# Mutating a nanobody against a DUF2493 domain

An arginine on one of the target's helices stood at the site studied here, faced by both an aspartate and an arginine from the starting nanobody. The target was a DUF2493 domain-containing protein from Chloracidobacterium sp., and the binder a 120-residue nanobody (VHH). All structures and outcomes were computed predictions, and none was tested experimentally.

Target sequence: MKMMISGSRTIDSYELLDTAVTESGWEPTEILSGGASGVDTLAEQYAEQHGLPVTVFRPNWALHKRGAGHRRNEEMVIACDVLVALWDGNSRGTAQAVEFARRQGKDVYVKVARP

Starting nanobody: QVQLQESGGGSVQAGGSLRLSCVASGSISSSWEFDWYRQAPGKQRELVAGIFEGGAALYGDFVKGRFTISRDNAKNTVYLQMDSLKPEDTAVYYCAARRRYRGGSNYHYWGHGTQVTVSS

Co-folded model of the target and the binder:
Amino acid sequence: MKMMISGSRTIDSYELLDTAVTESGWEPTEILSGGASGVDTLAEQYAEQHGLPVTVFRPNWALHKRGAGHRRNEEMVIACDVLVALWDGNSRGTAQAVEFARRQGKDVYVKVARP
Amino acid sequence: QVQLQESGGGSVQAGGSLRLSCVASGSISSSWEFDWYRQAPGKQRELVAGIFEGGAALYGDFVKGRFTISRDNAKNTVYLQMDSLKPEDTAVYYCAARRRYRGGSNYHYWGHGTQVTVSS
């Protein structure tokens, strides 16, 4: 099971991420990360602590310019089986990833966490 | 078991407003999450808006700030305020309910739908 983990830049708690994965009830066999700071870094830490492989998707700024982050998130959604999103309730990037995943028919768990 | 009943649909002219309601009954709690979907003839059903436990909301890109989802937990009712309506918003609108995931697949309960028609 390929788990995409994504989230708002304002979230920096490993414990919140670990809780979200547990609450989802999914058991990942691979983690997909966007390679950025914040939740993406915590997702990579989660994979290391649990002995899971991680695949990192980096934006192609040369090809997509301003849309590179959005395109990267769409690629991750297409590749994943499930999405666990840590969302501060405001981040548009995280909301767009969740909306796209639901349109693609993926199972999504959203942990809403206010700073 | 959860049952959902939508209301508030109807016909309006472009630029007009409608407020949809979805009343939930059965084994429902504040931890349930709710979505509005729509389906126009010959098109795939698409997400309009979703509301989470605690009141955070997300919207489909086409909404562009025109719609607002809200919920009243005391009444087990979810609302969709639709402003600045366009003819392309014409569709059947469905309320859906989702339990928090517990392993395996998520599942939705669906309402019967309410028709929204926007004239040019």

Numbering runs sequentially along each chain, without an antibody scheme. That arginine was the target's Arg102, which formed a salt bridge with Asp35 of the binder's CDR1. In CDR2, Phe52 lay against it and against the target's Trp87, Val110 and Val112. CDR3 reached the target's Ser24 and Trp26 and its stretch from Asp107 to Tyr109. Each round mutated the baseline, meaning the best design up to that point.

## 1. Arg100 to His, Tyr101 to Lys

Mutating Arg100 to His and Tyr101 to Lys in CDR3 was predicted to boost binding, and the pair entered the baseline. Arg100 had hydrogen-bonded to the target's Tyr109, while Tyr101 lay against its Ser24 and Trp26. Now His100 nestled against all three and bonded to the Ser24 backbone, leaving Lys101 only grazing Ser24. The binder's Arg102 also gained a bond to the target's Thr22 backbone. A compact, polar ring may have suited this aromatic patch, though neither mutation was tested alone.

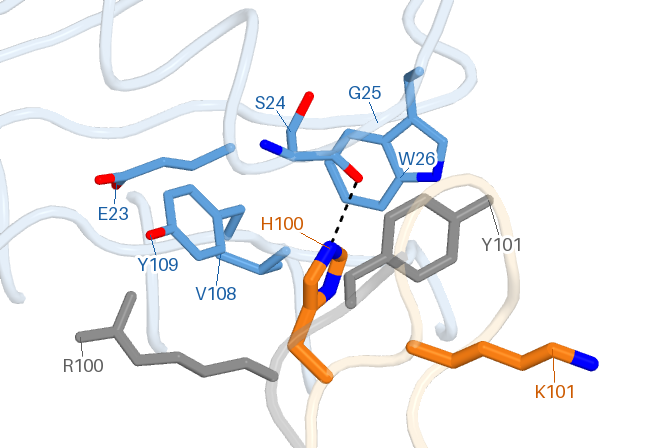
Arg100 to His and Tyr101 to Lys near the target's Ser24, Trp26 and Tyr109, with old side chains gray, new ones orange and target residues blue. Only one of the repeated predictions is pictured each time, with dashes for its possible hydrogen bonds; a bond that most other predictions lack is treated as absent in the text.

## 2. Glu33 to Tyr, Ala57 to Trp

With Glu33 to Tyr in CDR1 and Ala57 to Trp in CDR2, the nanobody was predicted to bind far worse. Glu33 had only brushed the target's Arg102, and Ala57 its Trp87. The variant could not be placed reliably, so any crowding by the larger rings remained conjecture.

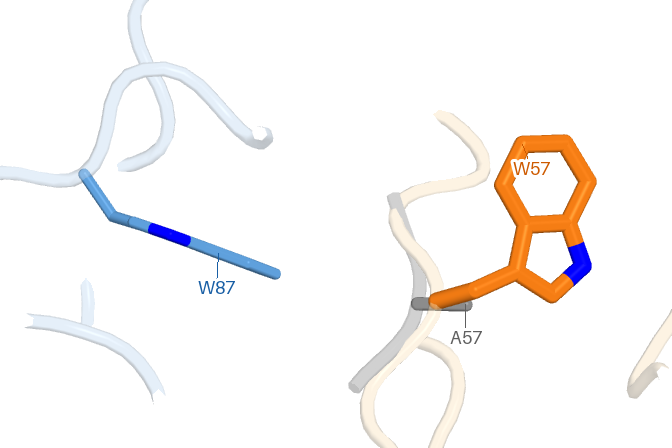
Ala57 to Trp beside the target's Trp87, with the variant laid onto the earlier design's pose.

## 3. Phe52 to Ile, Arg98 to Val, Asn106 to Arg

Phe52 to Ile in CDR2, with Arg98 to Val and Asn106 to Arg in CDR3, was predicted to diminish binding sharply. No dependable pose emerged. Replacing Arg98 removed a like charge beside the target's Arg102, but the variant also gave up the Phe52 ring on the hydrophobic patch around Trp87, and the asparagine that bonded to the target's Asp107 and Val108.

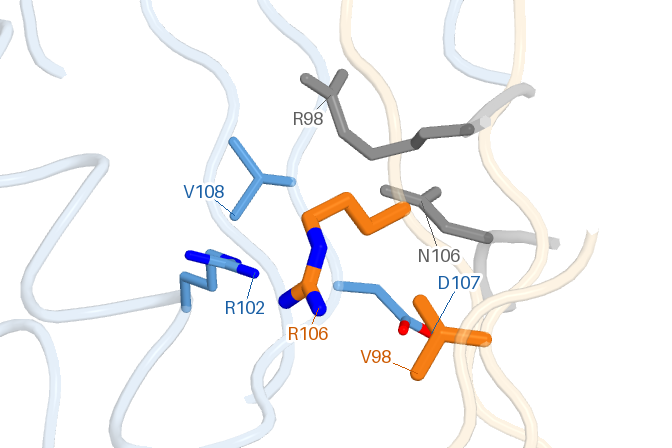
Asn106 to Arg and Arg98 to Val, with the target's Arg102, Asp107 and Val108.

## 4. Leu58 to His, Arg98 to Gln, Ser105 to Arg

A variant carrying Leu58 to His in CDR2, plus Arg98 to Gln and Ser105 to Arg in CDR3, was predicted to bind worse. Gln98 hydrogen-bonded to the target's Arg102, and Arg105 formed a salt bridge with its Asp107. The binder's Glu33 and Asp61 gained salt bridges too. His58 kept contact with the target's Trp87 but exchanged Val98 for Ala95. A polar ring on this hydrophobic surface may have been costly; the added charge pairs did not secure an improvement.

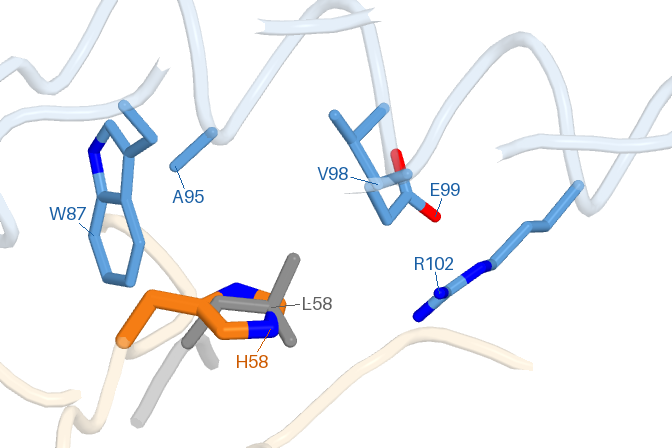
Leu58 to His among the target's Trp87, Ala95 and Val98.

## 5. Asp35 to Glu, Gly55 to Tyr, Ser105 to Thr

Combining Asp35 to Glu, Gly55 to Tyr in CDR2, and Ser105 to Thr was predicted to diminish binding greatly. In the baseline, Asp35 paired with the target's Arg102, Gly55 skimmed its Arg114, and Ser105 bonded to its Asp107. Replacing glycine with a bulky ring was the most drastic change, but without a trustworthy pose the cause stayed open.

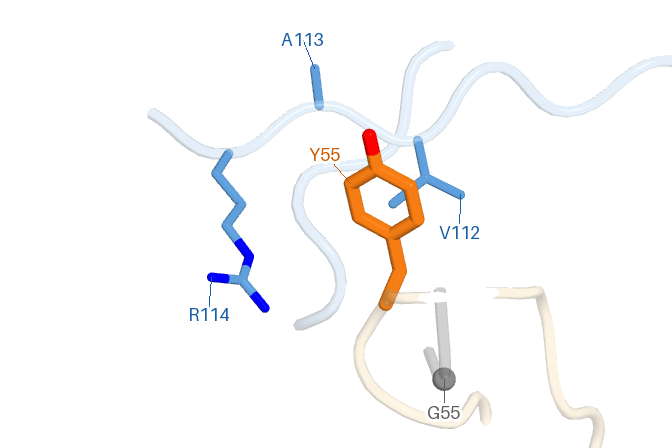
Gly55 to Tyr near the target's Val112, Ala113 and Arg114.

## 6. Asp35 to Asn

On its own, Asp35 to Asn was predicted to boost binding, and it was carried forward. The neutral amide gave up the salt bridge to the target's Arg102 and scarcely touched it, but the binder's Glu33 took over the pairing. Leu58 meanwhile slipped off the target's Val98. The arginine may have been better served from position 33, without a second acid nearby.

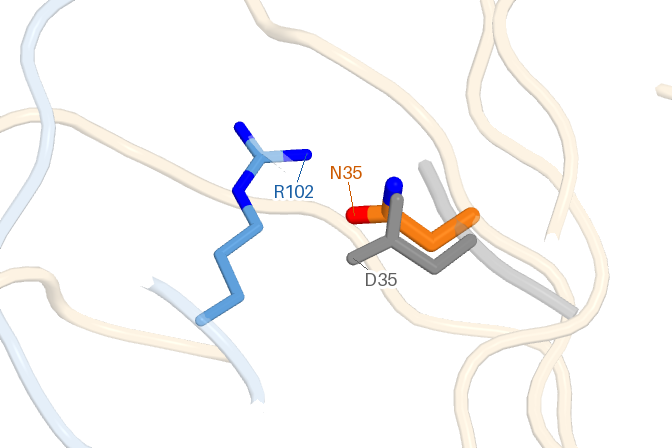
Asp35 to Asn beside the target's Arg102.

## 7. Ser105 to Tyr, Asn106 to Met

The nanobody was predicted to bind much worse after Ser105 to Tyr and Asn106 to Met. These small polar residues had hydrogen-bonded to the target's Asp107 and, for Asn106, the Val108 backbone. Larger, more hydrophobic side chains plausibly matched that polar edge poorly, although the variant's position was too uncertain to show it.

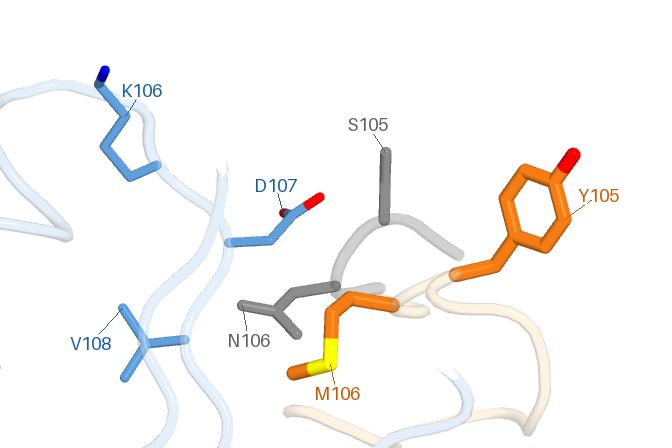
Asn106 to Met and Ser105 to Tyr, with the target's Lys106, Asp107 and Val108.

## 8. Arg102 to Gly

Mutating the binder's own Arg102 to Gly, in CDR3, was predicted to diminish binding. The arginine had bonded to the target's Thr22 backbone and rested on its Gly25, whereas glycine merely brushed Glu23 and Ser24. Further along the loop, Ser105 and Asn106 lost their contacts with the target's Asp107, suggesting that the arginine also steadied CDR3.

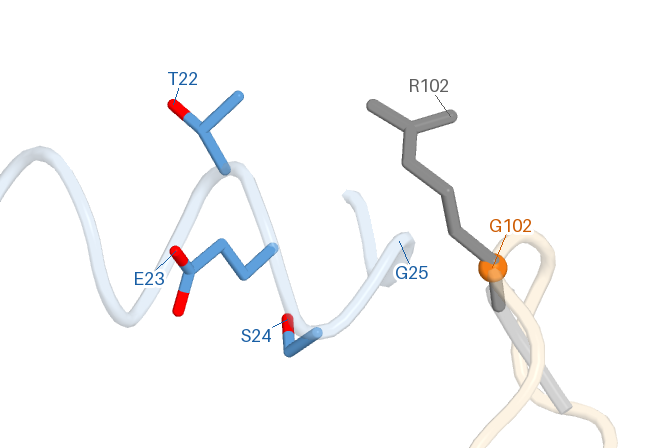
The binder's Arg102 to Gly beside the target's Thr22, Glu23, Ser24 and Gly25.

## 9. Glu33 to Val, His100 to Ser

For Glu33 to Val with His100 to Ser, the prediction was far worse binding. No credible pose was found. Valine could not maintain the salt bridge to the target's Arg102, and serine was probably too small to span Ser24, Trp26 and Tyr109. Either loss could have been responsible.

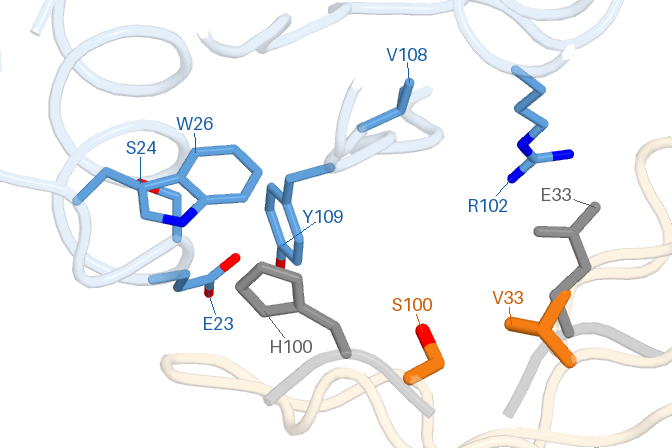
His100 to Ser and Glu33 to Val, laid onto the earlier design's pose, with the target's Ser24, Trp26, Arg102 and Tyr109.

## 10. Gly54 to Asp, Leu58 to Met, Ser105 to Pro

Gly54 to Asp in CDR2, Leu58 to Met and Ser105 to Pro were together predicted to boost binding, and all joined the baseline. Where Leu58 had made only glancing contact, the longer, flexible methionine settled against the target's Trp87, Ala95 and Val98. Asp54 stayed at the fringe, near the target's Val112 and Arg114. Pro105 gave up the hydrogen bond to Asp107 but may have stiffened the loop. Their separate contributions were unresolved.

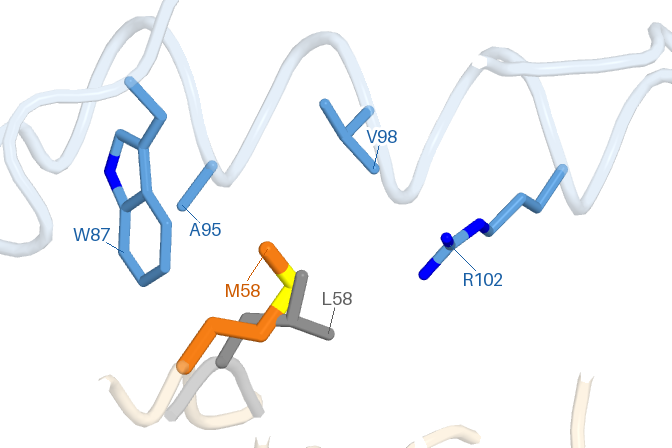
Leu58 to Met among the target's Trp87, Ala95 and Val98.

## 11. Arg102 to Gly, Gly103 to Tyr, Asn106 to Leu

With Arg102 to Gly, Gly103 to Tyr and Asn106 to Leu, all in CDR3, the design was predicted to bind far worse. It could not be positioned with confidence. The first mutation had already been unfavorable alone, and the others altered residues that bonded to the target's Ser24 and Val108 backbones.

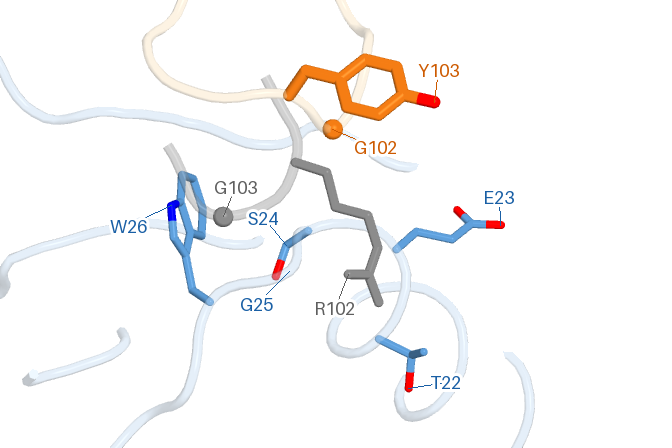
Gly103 to Tyr and Arg102 to Gly, laid onto the earlier design's pose, beside the target's Thr22 through Trp26.

## 12. Trp32 to Asp, Lys101 to Val, His108 to Thr

A design with Trp32 to Asp in CDR1, and Lys101 to Val and His108 to Thr in CDR3, was predicted to bind better and became the baseline. Binder positions 32 and 108 had no lasting contact with the target before or after, and Val101 grazed the target's Ser24 as lysine had. The contacts did not explain the gain.

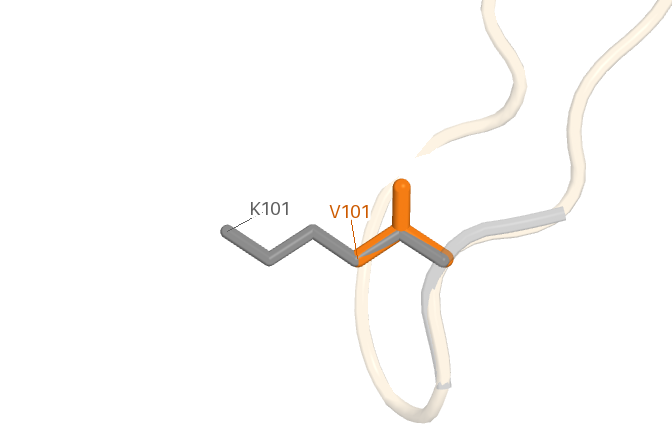
Lys101 to Val, with no target residue close enough to be drawn.

## 13. Gly103 to Trp

The single mutation Gly103 to Trp was predicted to diminish binding severely. Tryptophan lay against the target's Gly25 and Glu27, but the backbone-to-backbone hydrogen bond with Ser24 disappeared. Glycine probably allowed a close main-chain approach that a large ring prevented, consistent with the earlier tyrosine variant.

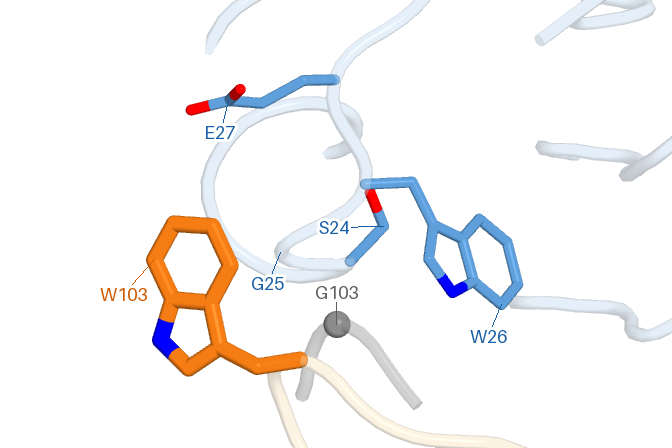
Gly103 to Trp beside the target's Ser24, Gly25, Trp26 and Glu27.

## 14. Ile28 to Val, Met58 to Leu, Asn106 to Gln

Much worse binding was predicted for Ile28 to Val in CDR1 combined with Met58 to Leu and Asn106 to Gln. Position 28 stayed clear of the target. Leu58 kept the target's Trp87 but lost Ala95, and Gln106 retained its hydrogen bonds while shifting its packing from Asp107 to Val108. The binder's framework Tyr37 also lost a bond to the target's Glu99. These modest changes only partly explained so large a drop.

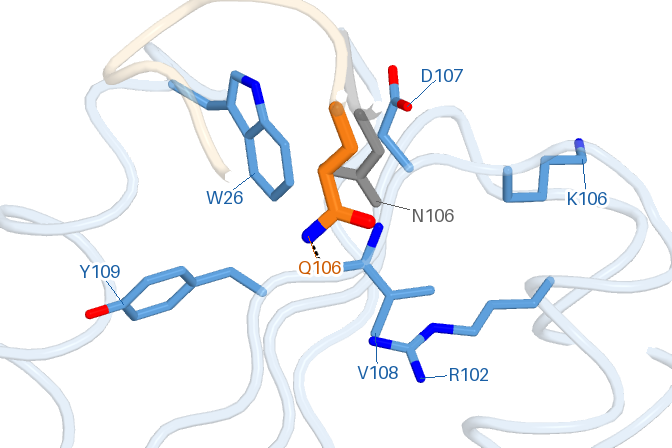
Asn106 to Gln near the target's Asp107, Val108 and Tyr109.

## 15. Asn106 to Thr

With only Asn106 to Thr, the nanobody was predicted to bind worse. Threonine preserved the hydrogen bonds to the target's Asp107 and Val108 but no longer rested against Asp107. Asparagine's shape therefore seemed to matter as well as its polarity.

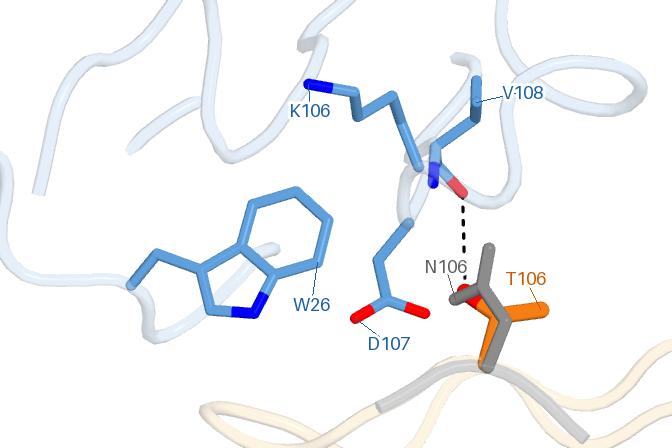
Asn106 to Thr near the target's Lys106, Asp107 and Val108.

## 16. His100 to Arg, Asn106 to Gln

His100 to Arg paired with Asn106 to Gln was predicted to diminish binding. Arg100 bonded to the target's Glu23 and Ser24 backbones but lost contact with Trp26, while Gln106 kept only its backbone bond to Asp107. The binder's Tyr37 again let go of Glu99, although Met58 regained the target's Val98. Both longer side chains apparently fitted less snugly.

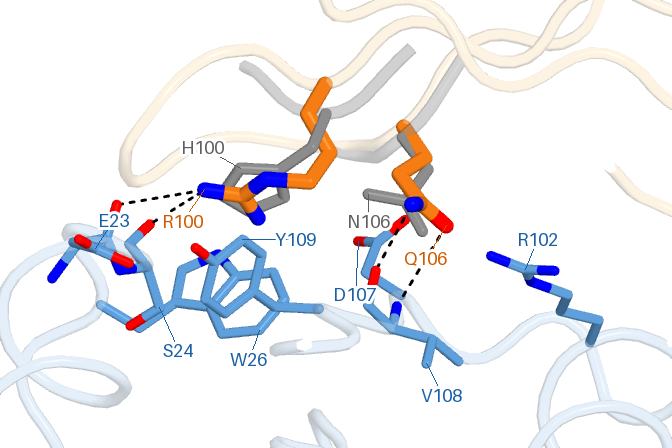
His100 to Arg and Asn106 to Gln, with the target's Ser24, Trp26, Asp107 and Tyr109.

## 17. His100 to Tyr, Gly104 to Ile, Pro105 to Arg

The CDR3 mutations His100 to Tyr, Gly104 to Ile and Pro105 to Arg were predicted to diminish binding drastically. No reliable arrangement resulted. Gly104 had bonded through its backbone to the target's Trp26, and branched isoleucine may have obstructed this, but the histidine and proline were lost at the same time.

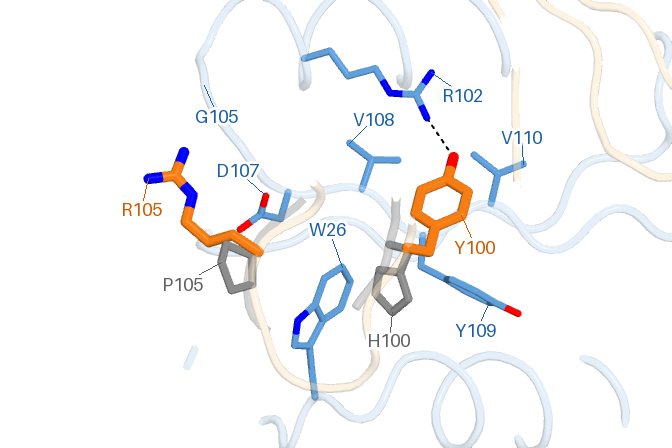
His100 to Tyr and Pro105 to Arg, with the target's Trp26, Asp107 and Tyr109.

## What the predictions favored

The best design came from round 12. It carried Asp32, Asn35, Asp54, Met58, His100, Val101, Pro105 and Thr108, had a confidently modelled interface, and was predicted to bind far better than the starting nanobody.

Final nanobody: QVQLQESGGGSVQAGGSLRLSCVASGSISSSDEFNWYRQAPGKQRELVAGIFEDGAAMYGDFVKGRFTISRDNAKNTVYLQMDSLKPEDTAVYYCAARRHVRGGPNYTYWGHGTQVTVSS

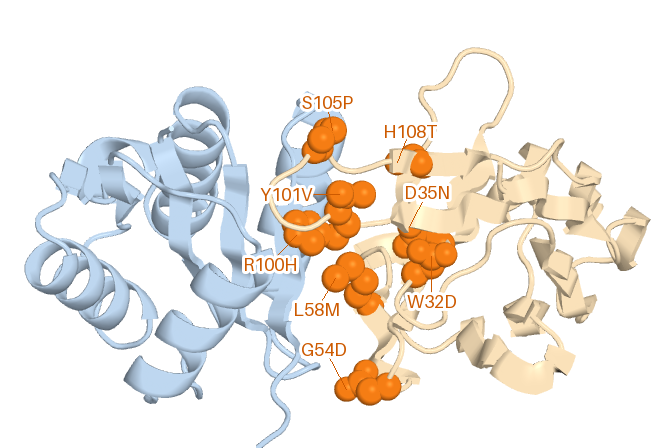
The final complex, with the target pale blue, the binder pale orange and side chains that differ from the start as orange spheres.

The predictions favored a CDR3 that followed the target's backbone closely. The binder's His100 spanned the target's Ser24, Trp26 and Tyr109, and its Arg102 lay on Gly25. Gly103 and Gly104 made main-chain bonds to Ser24 and Trp26, and Asn106 fitted against Asp107 and Val108. Single mutations supported Arg102, Gly103 and Asn106 most directly.

Elsewhere, the preferred design covered the target's Trp87 patch with hydrophobic side chains, an aromatic Phe52 and a flexible Met58. It met the target's Arg102 with an acid at binder position 33 and a neutral amide at 35. From the framework, Tyr37 and Leu47 contacted the target's Glu99, and Asp61 its Arg92 and Gln96.

The predictions argued against bulk at binder position 103, stripping the side chain from 102, and replacing Asn106, even with a similar polar residue. Nor did they favor adding salt bridges for their own sake: a close fit appeared to matter more to this target.